A phenylalanine on a helix, next to a strand with backbone free for pairing, marked this site on the KEOPS complex subunit Pcc1 from Halobacteriales. The binder was a 124-residue nanobody, numbered here sequentially along its chain. All structures and binding effects were model predictions, and experiments might show otherwise.

Target sequence: MSRPHAATLVFDYADSTAARLVAASVEQELDDIEGDRTHATLTRSEASIEVRVTADDLTALRAGMNTWFSLVEVAESVAEV

Starting nanobody: QVQLVESGGGLVQAGDSLRVSCAGSGFTESDLVIGWFRQAPGKEREFVASIMNPRIRLYADSVRGRFTISRDNAESMMYLQMNSLKPEDTAVYYCAAHRADDRDVDEPDSPAYWGQGTQVTVSS

The predicted pose of the binder on its target:
């Protein structure tokens, strides 16, 4: 069942190596952190990462976006990017 | 005093591209998160896009893949490049600013500062 609310976060990096490292770290956590009311997909393109979050309602959407924003920030810190 | 001034709106046909601009003054760019909202006739103002820092951009799903937000801090300018325009993109487009620690950038009541708006009309 598709969720009616969605938004997309785009993260830009200096080069494709940085994006690949962050994406790999985040991809390992995808299935473990999705809740019942949100879903997310990750796409990597060149030096960018795109995280599309879908949710049952606006409150869930904002919570999902904040969770993914924080997760990507942690992955960036680990990858030293 | 924070001021935001939009420009670049106009009348275009479906499928066309258009770039709207936002000139900002009265603030340090690191203190504010700048973005775009739009309001179609008879509808509530809705979030379009935001640039939270040079590397992080947020887009509403309705514009994903078609619109690109960018920022030129040296010129205190923000741009919204709108490609593959559709009639449903017709609206007044507003530049808006949030405080840097505000994570509710997609909430229409959250921005502290607004521009006057620029009209974009897309005919079919």
């Amino acid at each position: 069942m598709s969720r009616p609310h969605a938004a997309t976060l785009v993260f830009d990096y200096a080069d494709s190596t940085a994006a690949r490292l962050v994406a790999a770290s985040v991809e390992q956590e995808l299935d473990d952190i999705e809740g019942d009311r949100t879903h997310a997909t990750l796409t990597r393109s060149e030096a960018s990462i795109e995280v599309r979050v879908t949710a049952d309602d606006l409150t869930a959407l904002r919570a999902g976006m904040n969770t993914w924003f924080s997760l990507v920030e942690v992955a960036e810190s680990v990858a030293e990017v | 005093q924070v001021q935001l001034v939009e420009s670049g709106g106009g009348l275009v046909q479906a499928g066309d591209s258009l770039r709207v601009s936002c000139a900002g003054s009265g603030f340090t760019e690191s203190d504010l998160v700048i973005g775009w909202f739009r309001q179609a006739p008879g509808k509530e103002r809705e979030f379009v896009a935001s640039i939270m820092n040079p590397r992080i951009r947020l887009y509403a799903d309705s514009v994903r893949g078609r619109f690109t937000i960018s920022r030129d801090n040296a010129e205190s300018m923000m741009y919204l490049q709108m490609n593959s325009l559709k009639p449903e993109d017709t609206a007044v487009y507003y530049c808006a600013a949030h405080r840097a620690d505000d994570r509710d950038v997609d909430e229409p009541d959250s921005p502290a500062y607004w521009g006057q708006g620029t009209q974009v009309t897309v005919s079919s």

The nanobody's CDR2 lay along that strand, with R55, R57 and Y59 making backbone hydrogen bonds to target D12, V10 and T8. CDR3 reached the phenylalanine, target F69, and set acidic residues against target R62. Framework D61 and R64 formed salt bridges with target R52 and E50.

Round 1 changed the nanobody's R to H at position 57, Y to S at 59 and R to A at 103. R57 and Y59 had rested on target V10, R57 also pairing with target D12, while R103 had touched target F69. The predicted effect on binding was strongly negative. No reliable pose emerged, so stripping several contacts together was only a possible explanation.

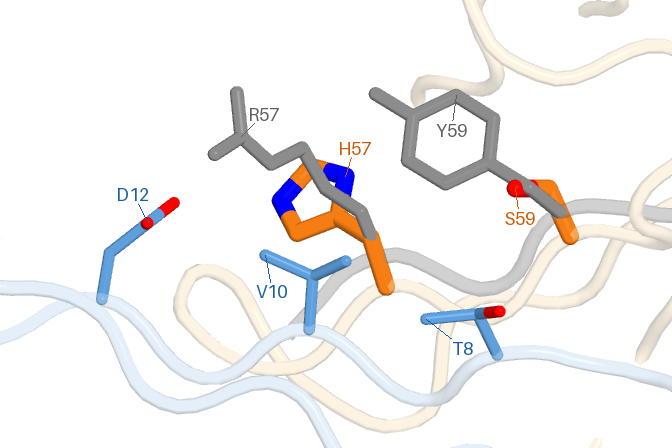
Substitutions to H57 and S59 near target T8, V10 and D12, with old side chains gray, new ones orange and target residues blue. Dashes in these pictures mark polar contacts in a single prediction; only those that persist from model to model count as bonds in the text.

Round 2 substituted I to V at position 56, R to L at 103, D to I at 106 and E to T at 107. I56 had touched target F11 and F69, R103 the latter, and both acids had paired with target R62. Judged against the start, the set conferred improved predicted binding and became the working design. V56 kept both contacts, L103 grazed target N66, T107 disengaged, and framework D61 gained a backbone bond to target A6. I106 lay against target L61 and R62, suggesting that nonpolar packing could replace charge pairing there.

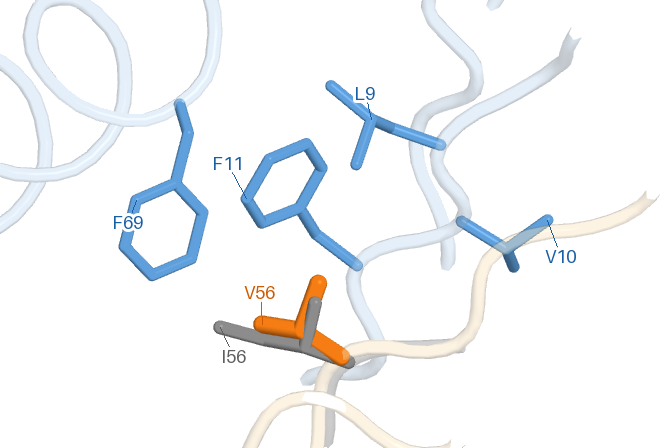
Substitution to V56 near target L9, V10, F11 and F69.

Round 3 changed R to W at positions 55 and 57, whose arginines had formed salt bridges with target E76 and D12. Put simply, the binder was predicted to stick far less tightly. It could not be placed with confidence; two bulky rings may have disturbed the strand pairing.

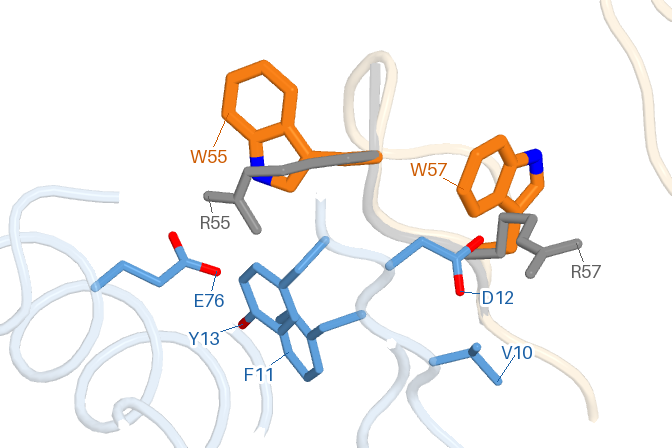
Substitutions to W55 and W57 near target V10, D12 and E76.

Round 4 tried M to F at position 52, R to H at 55, V to M at 56 and L to M at 58. On the target, M52 had brushed L9 and F69, R55 had bonded to D12 and E76, V56 had met F11 and F69, and binder L58 had covered T8, L9 and M65. The computed effect on binding was negative. F52 made no lasting contact, and M58 lost target T8. H55 held target E76 through a hydrogen bond, perhaps a poor exchange for the salt bridge.

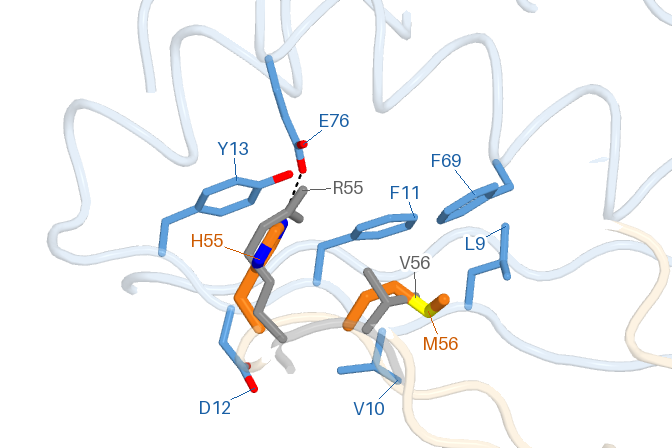
Substitutions to H55 and M56 near target F11, D12, F69 and E76.

Round 5 changed R to K at position 57, Y to R at 59 and T to S at 107. The first two had leaned on target V10; T107 had no steady partner. Against the working design, these conferred diminished predicted binding. K57 kept the salt bridge to target D12 and R59 added one to target E50, but neither packed against V10, and binder R64 left target T8. The added charge pair apparently did not repay the lost packing.

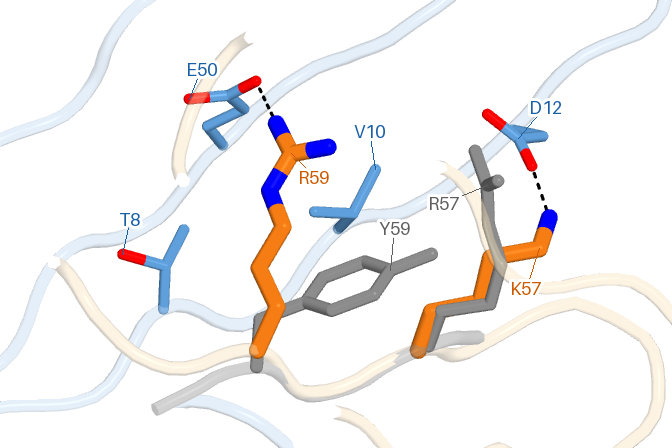
Substitutions to K57 and R59 near target T8, V10, D12 and E50.

Round 6 combined R to Y at position 55, R to W at 57 and I to T at 106. The arginines had paired with target E76 and D12, and I106 had touched target L61 and R62. The binder was expected to stick much less tightly. No dependable pose resulted, again possibly because of two large rings along the strand.

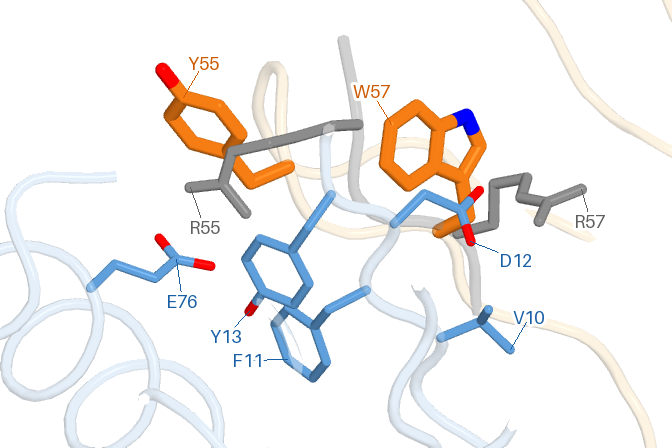
Substitutions to Y55 and W57 near target V10, D12 and E76.

Round 7 substituted L to V at position 58 and V to F at 105. The leucine had contacted target T8, L9 and M65, and V105 nothing consistently. The modelled effect on binding was positive, and both were carried forward. V58 touched only target L9 and F105 had no steady partner, but L103 now met target L9 and M65 and made a backbone hydrogen bond with target N66. The smaller valine may have left room for CDR3.

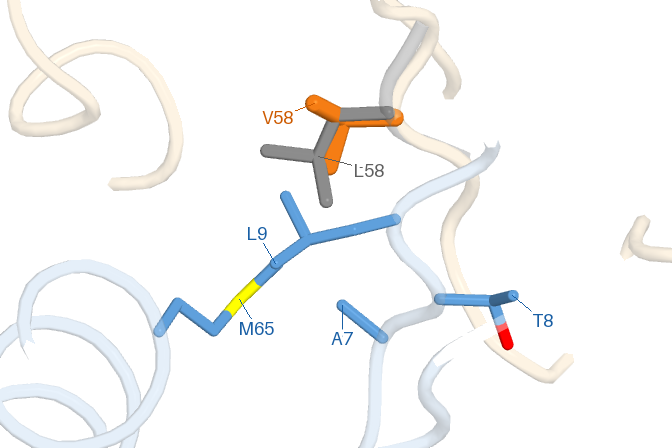
Substitution to V58 near target T8, L9 and M65.

Round 8 changed V to I at position 58, which had touched target L9, and S to E at 110, which had grazed target R62. The pair conferred essentially no change in predicted binding and was not kept. I58 made the same contact, as suited a similar branched side chain, and E110 found no partner.

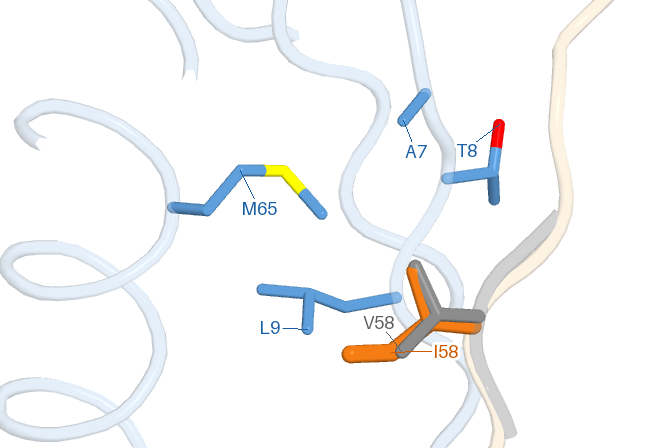
Substitution to I58 near target T8, L9 and M65.

Round 9 tried R to M at position 55, R to V at 57, I to Y at 106 and T to L at 107. The arginines had engaged target D12 and V10, I106 target L61 and R62, and T107, by now, target L58. The binder was predicted to hold far less tightly. The backbone bonds survived and Y106 added contacts, including target M65, but position 57 lost its salt bridge and L103 left target L9. These contacts did not explain so large a drop.

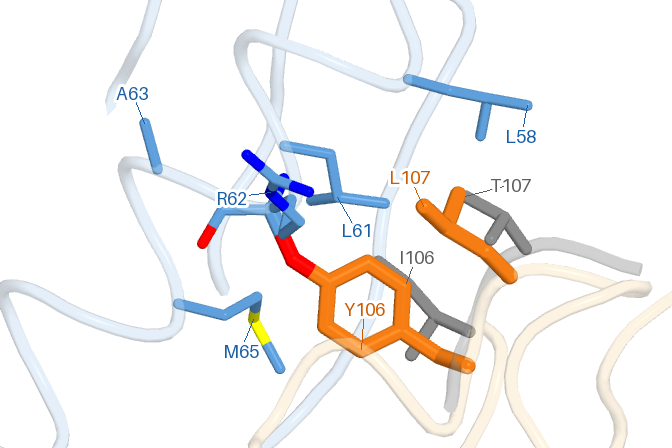
Substitutions to Y106 and L107 near target L58, L61, R62 and M65.

Round 10 changed R to Y at position 55, which had bonded to the backbone of target D12, and Y to A at 59, which had engaged target T8 and V10. The predicted effect on binding was negative. Y55 lost its backbone bond, A59 kept its own but missed target V10, and L103 lost its hold on target L9, M65 and N66. Loosening CDR2 may have unsettled CDR3.

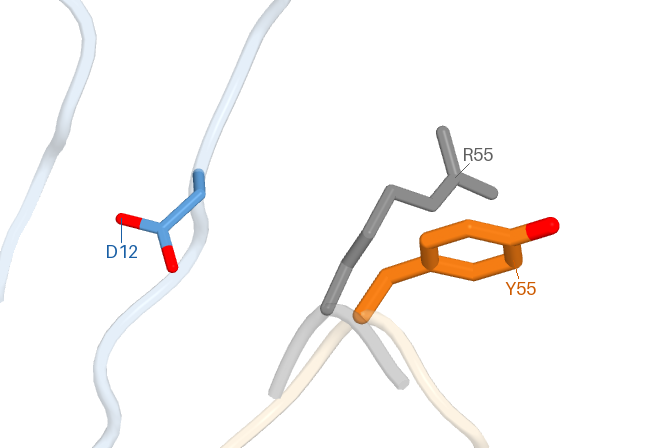
Substitution to Y55 near target D12.

Round 11 substituted Y to F at position 59, D to N at 102, D to T at 104 and T to G at 107. In order, these had engaged target T8 and V10, brushed target N66, paired with target R62 and touched target L58. Computed binding was about unchanged, and the working design stayed. F59 preserved the tyrosine's contacts, suggesting that the hydroxyl was dispensable. The salt bridge at 104 and packing by V58 and L103 disappeared without evident net cost.

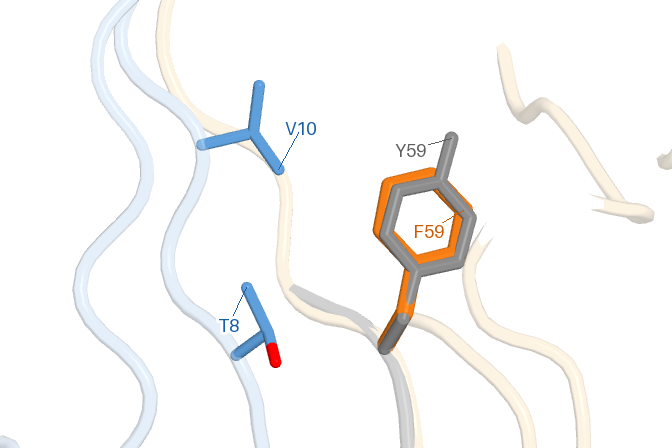
Substitution to F59 near target T8 and V10.

Round 12 combined R to G at position 55, R to K at 57, V to F at 58 and T to E at 107. The first three had run along target D12, V10 and L9, while T107 had met target L58. In short, the binder was expected to stick less tightly. F58 reached target M65 and E107 paired with target R62, but G55 lost its backbone bond, K57 its packing and L103 its hold. Flexible glycine or crowding by F58 could have been responsible.

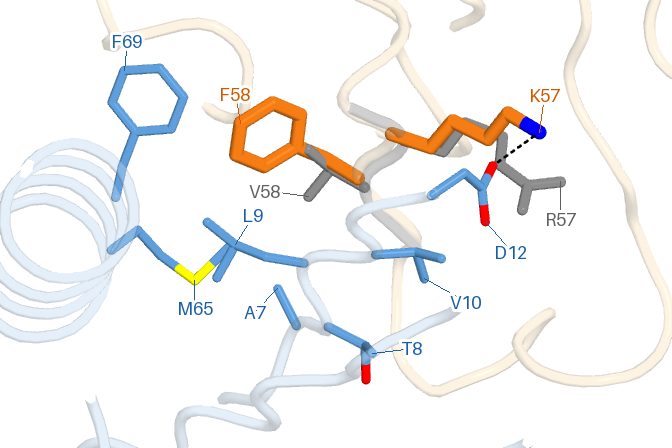
Substitutions to K57 and F58 near target L9, V10, D12 and M65.

Round 13 changed M to P at position 52, R to S at 57 and V to M at 58. M52 had lacked steady contact, R57 had engaged target V10 and D12, and V58 target L9. The predicted effect on binding was positive, and all three entered the working design. P52 had no steady partner, and S57 kept only its backbone bond, so the salt bridge appeared dispensable here. M58 covered target L9 and M65 as L103 withdrew, a plausible gain, although the same methionine had belonged to a losing set in round 4.

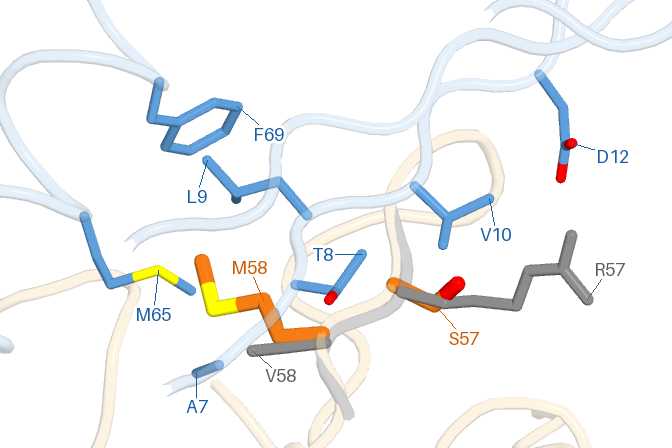
Substitutions to S57 and M58 near target L9, V10, D12 and M65.

Round 14 tried E to F at position 29, L to Y at 32 and V to T at 33 in CDR1, with P to F at 111 in CDR3. None had steadily touched the target. Judged against the working design, they conferred improved modelled binding and were kept. The new residues also stayed off the target, but F105 settled on target F69, suggesting an indirect effect through loop shape.

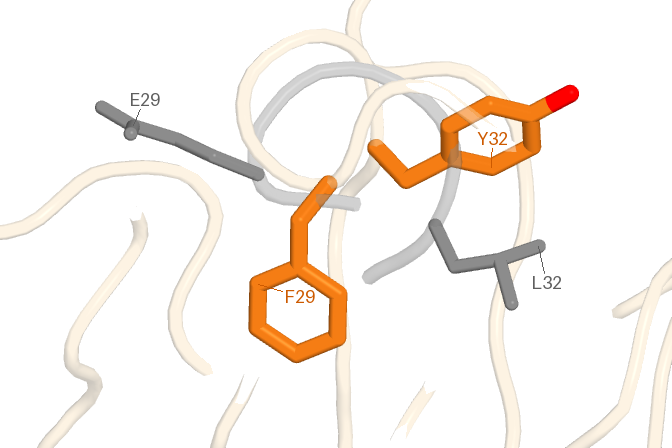
Substitutions to F29 and Y32, with no target residue close enough to draw.

Round 15 changed R to N at position 55, V to W at 56 and M to E at 58. R55 had bonded to target D12 and E76, while the others had covered target L9, F11, M65 and F69. The binder was predicted to stick far less tightly. No trustworthy pose emerged; a bulky ring and a charge probably suited that nonpolar patch poorly.

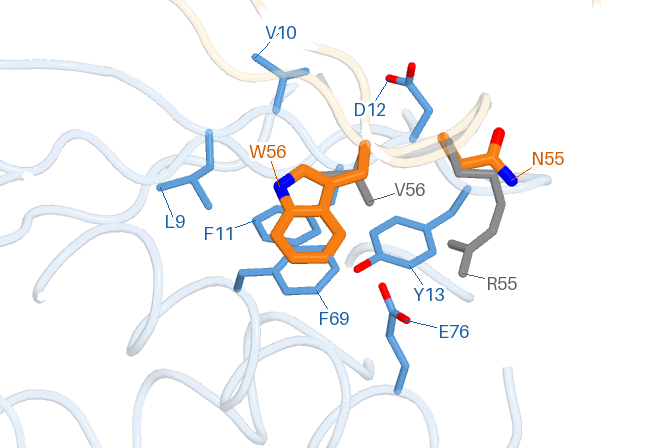
Substitutions to N55 and W56, laid onto the earlier design's pose, near target F11, D12, F69 and E76.

Round 16 substituted Y to N at position 59, L to M at 103, D to S at 104 and F to M at 105. Y59 had rested on target V10, L103 on target N66 and F69, D104 on target R62 and F105 on target F69. The computed effect on binding was negative. CDR3 kept those partners and added hydrogen bonds, but N59 lost target V10 and R64 stopped packing against target T8, making the strand the likelier source of the loss.

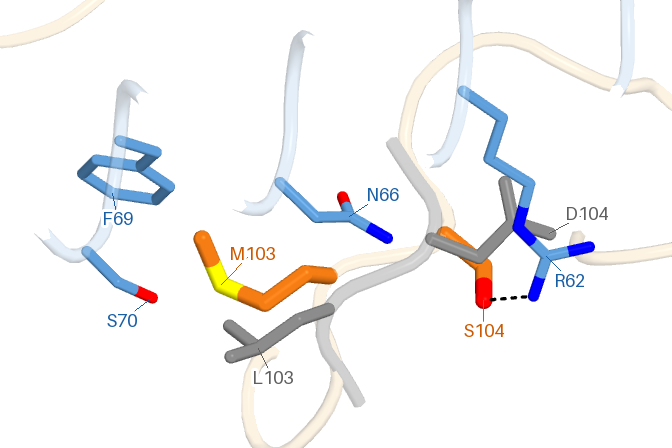
Substitutions to M103 and S104 near target R62, N66 and F69.

The best design came from round 14, with predicted binding far better than the start and a confidently modelled interface.

Final nanobody: QVQLVESGGGLVQAGDSLRVSCAGSGFTFSDYTIGWFRQAPGKEREFVASIPNPRVSMYADSVRGRFTISRDNAESMMYLQMNSLKPEDTAVYYCAAHRADDLDFITPDSFAYWGQGTQVTVSS

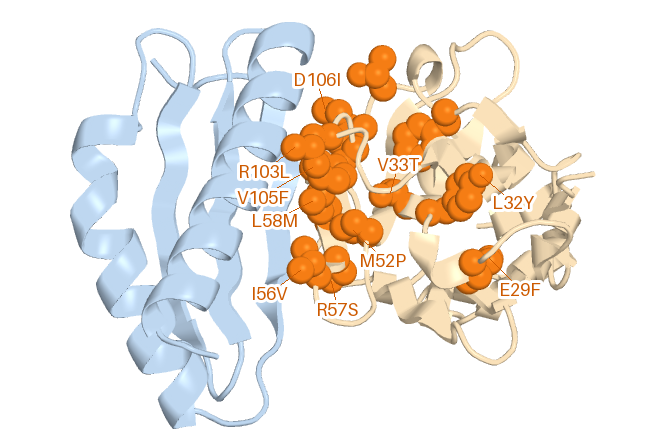
The final complex, with the target pale blue, the binder pale orange and side chains differing from the start as orange spheres.

Overall, the predictions favored backbone pairing from binder positions 55, 57, 59 and 61 to target D12, V10, T8 and A6, supported by framework salt bridges from D61 and R64. No substitution was tested alone, so individual preferences remained inferences. Position 55 seemed to need arginine, facing target E76, and 59 an aromatic ring over target V10, whereas 57 could be as small as serine. Moderate nonpolar side chains at 56 and 58 suited target L9, F11, M65 and F69. P52, L103 and F105 completed the packing around target F69, and I106 suited target L61 and R62. The predictions disfavored sets that replaced R55, removed the ring at 59, placed aromatics at both 55 and 57, or brought bulk and charge together into the nonpolar patch.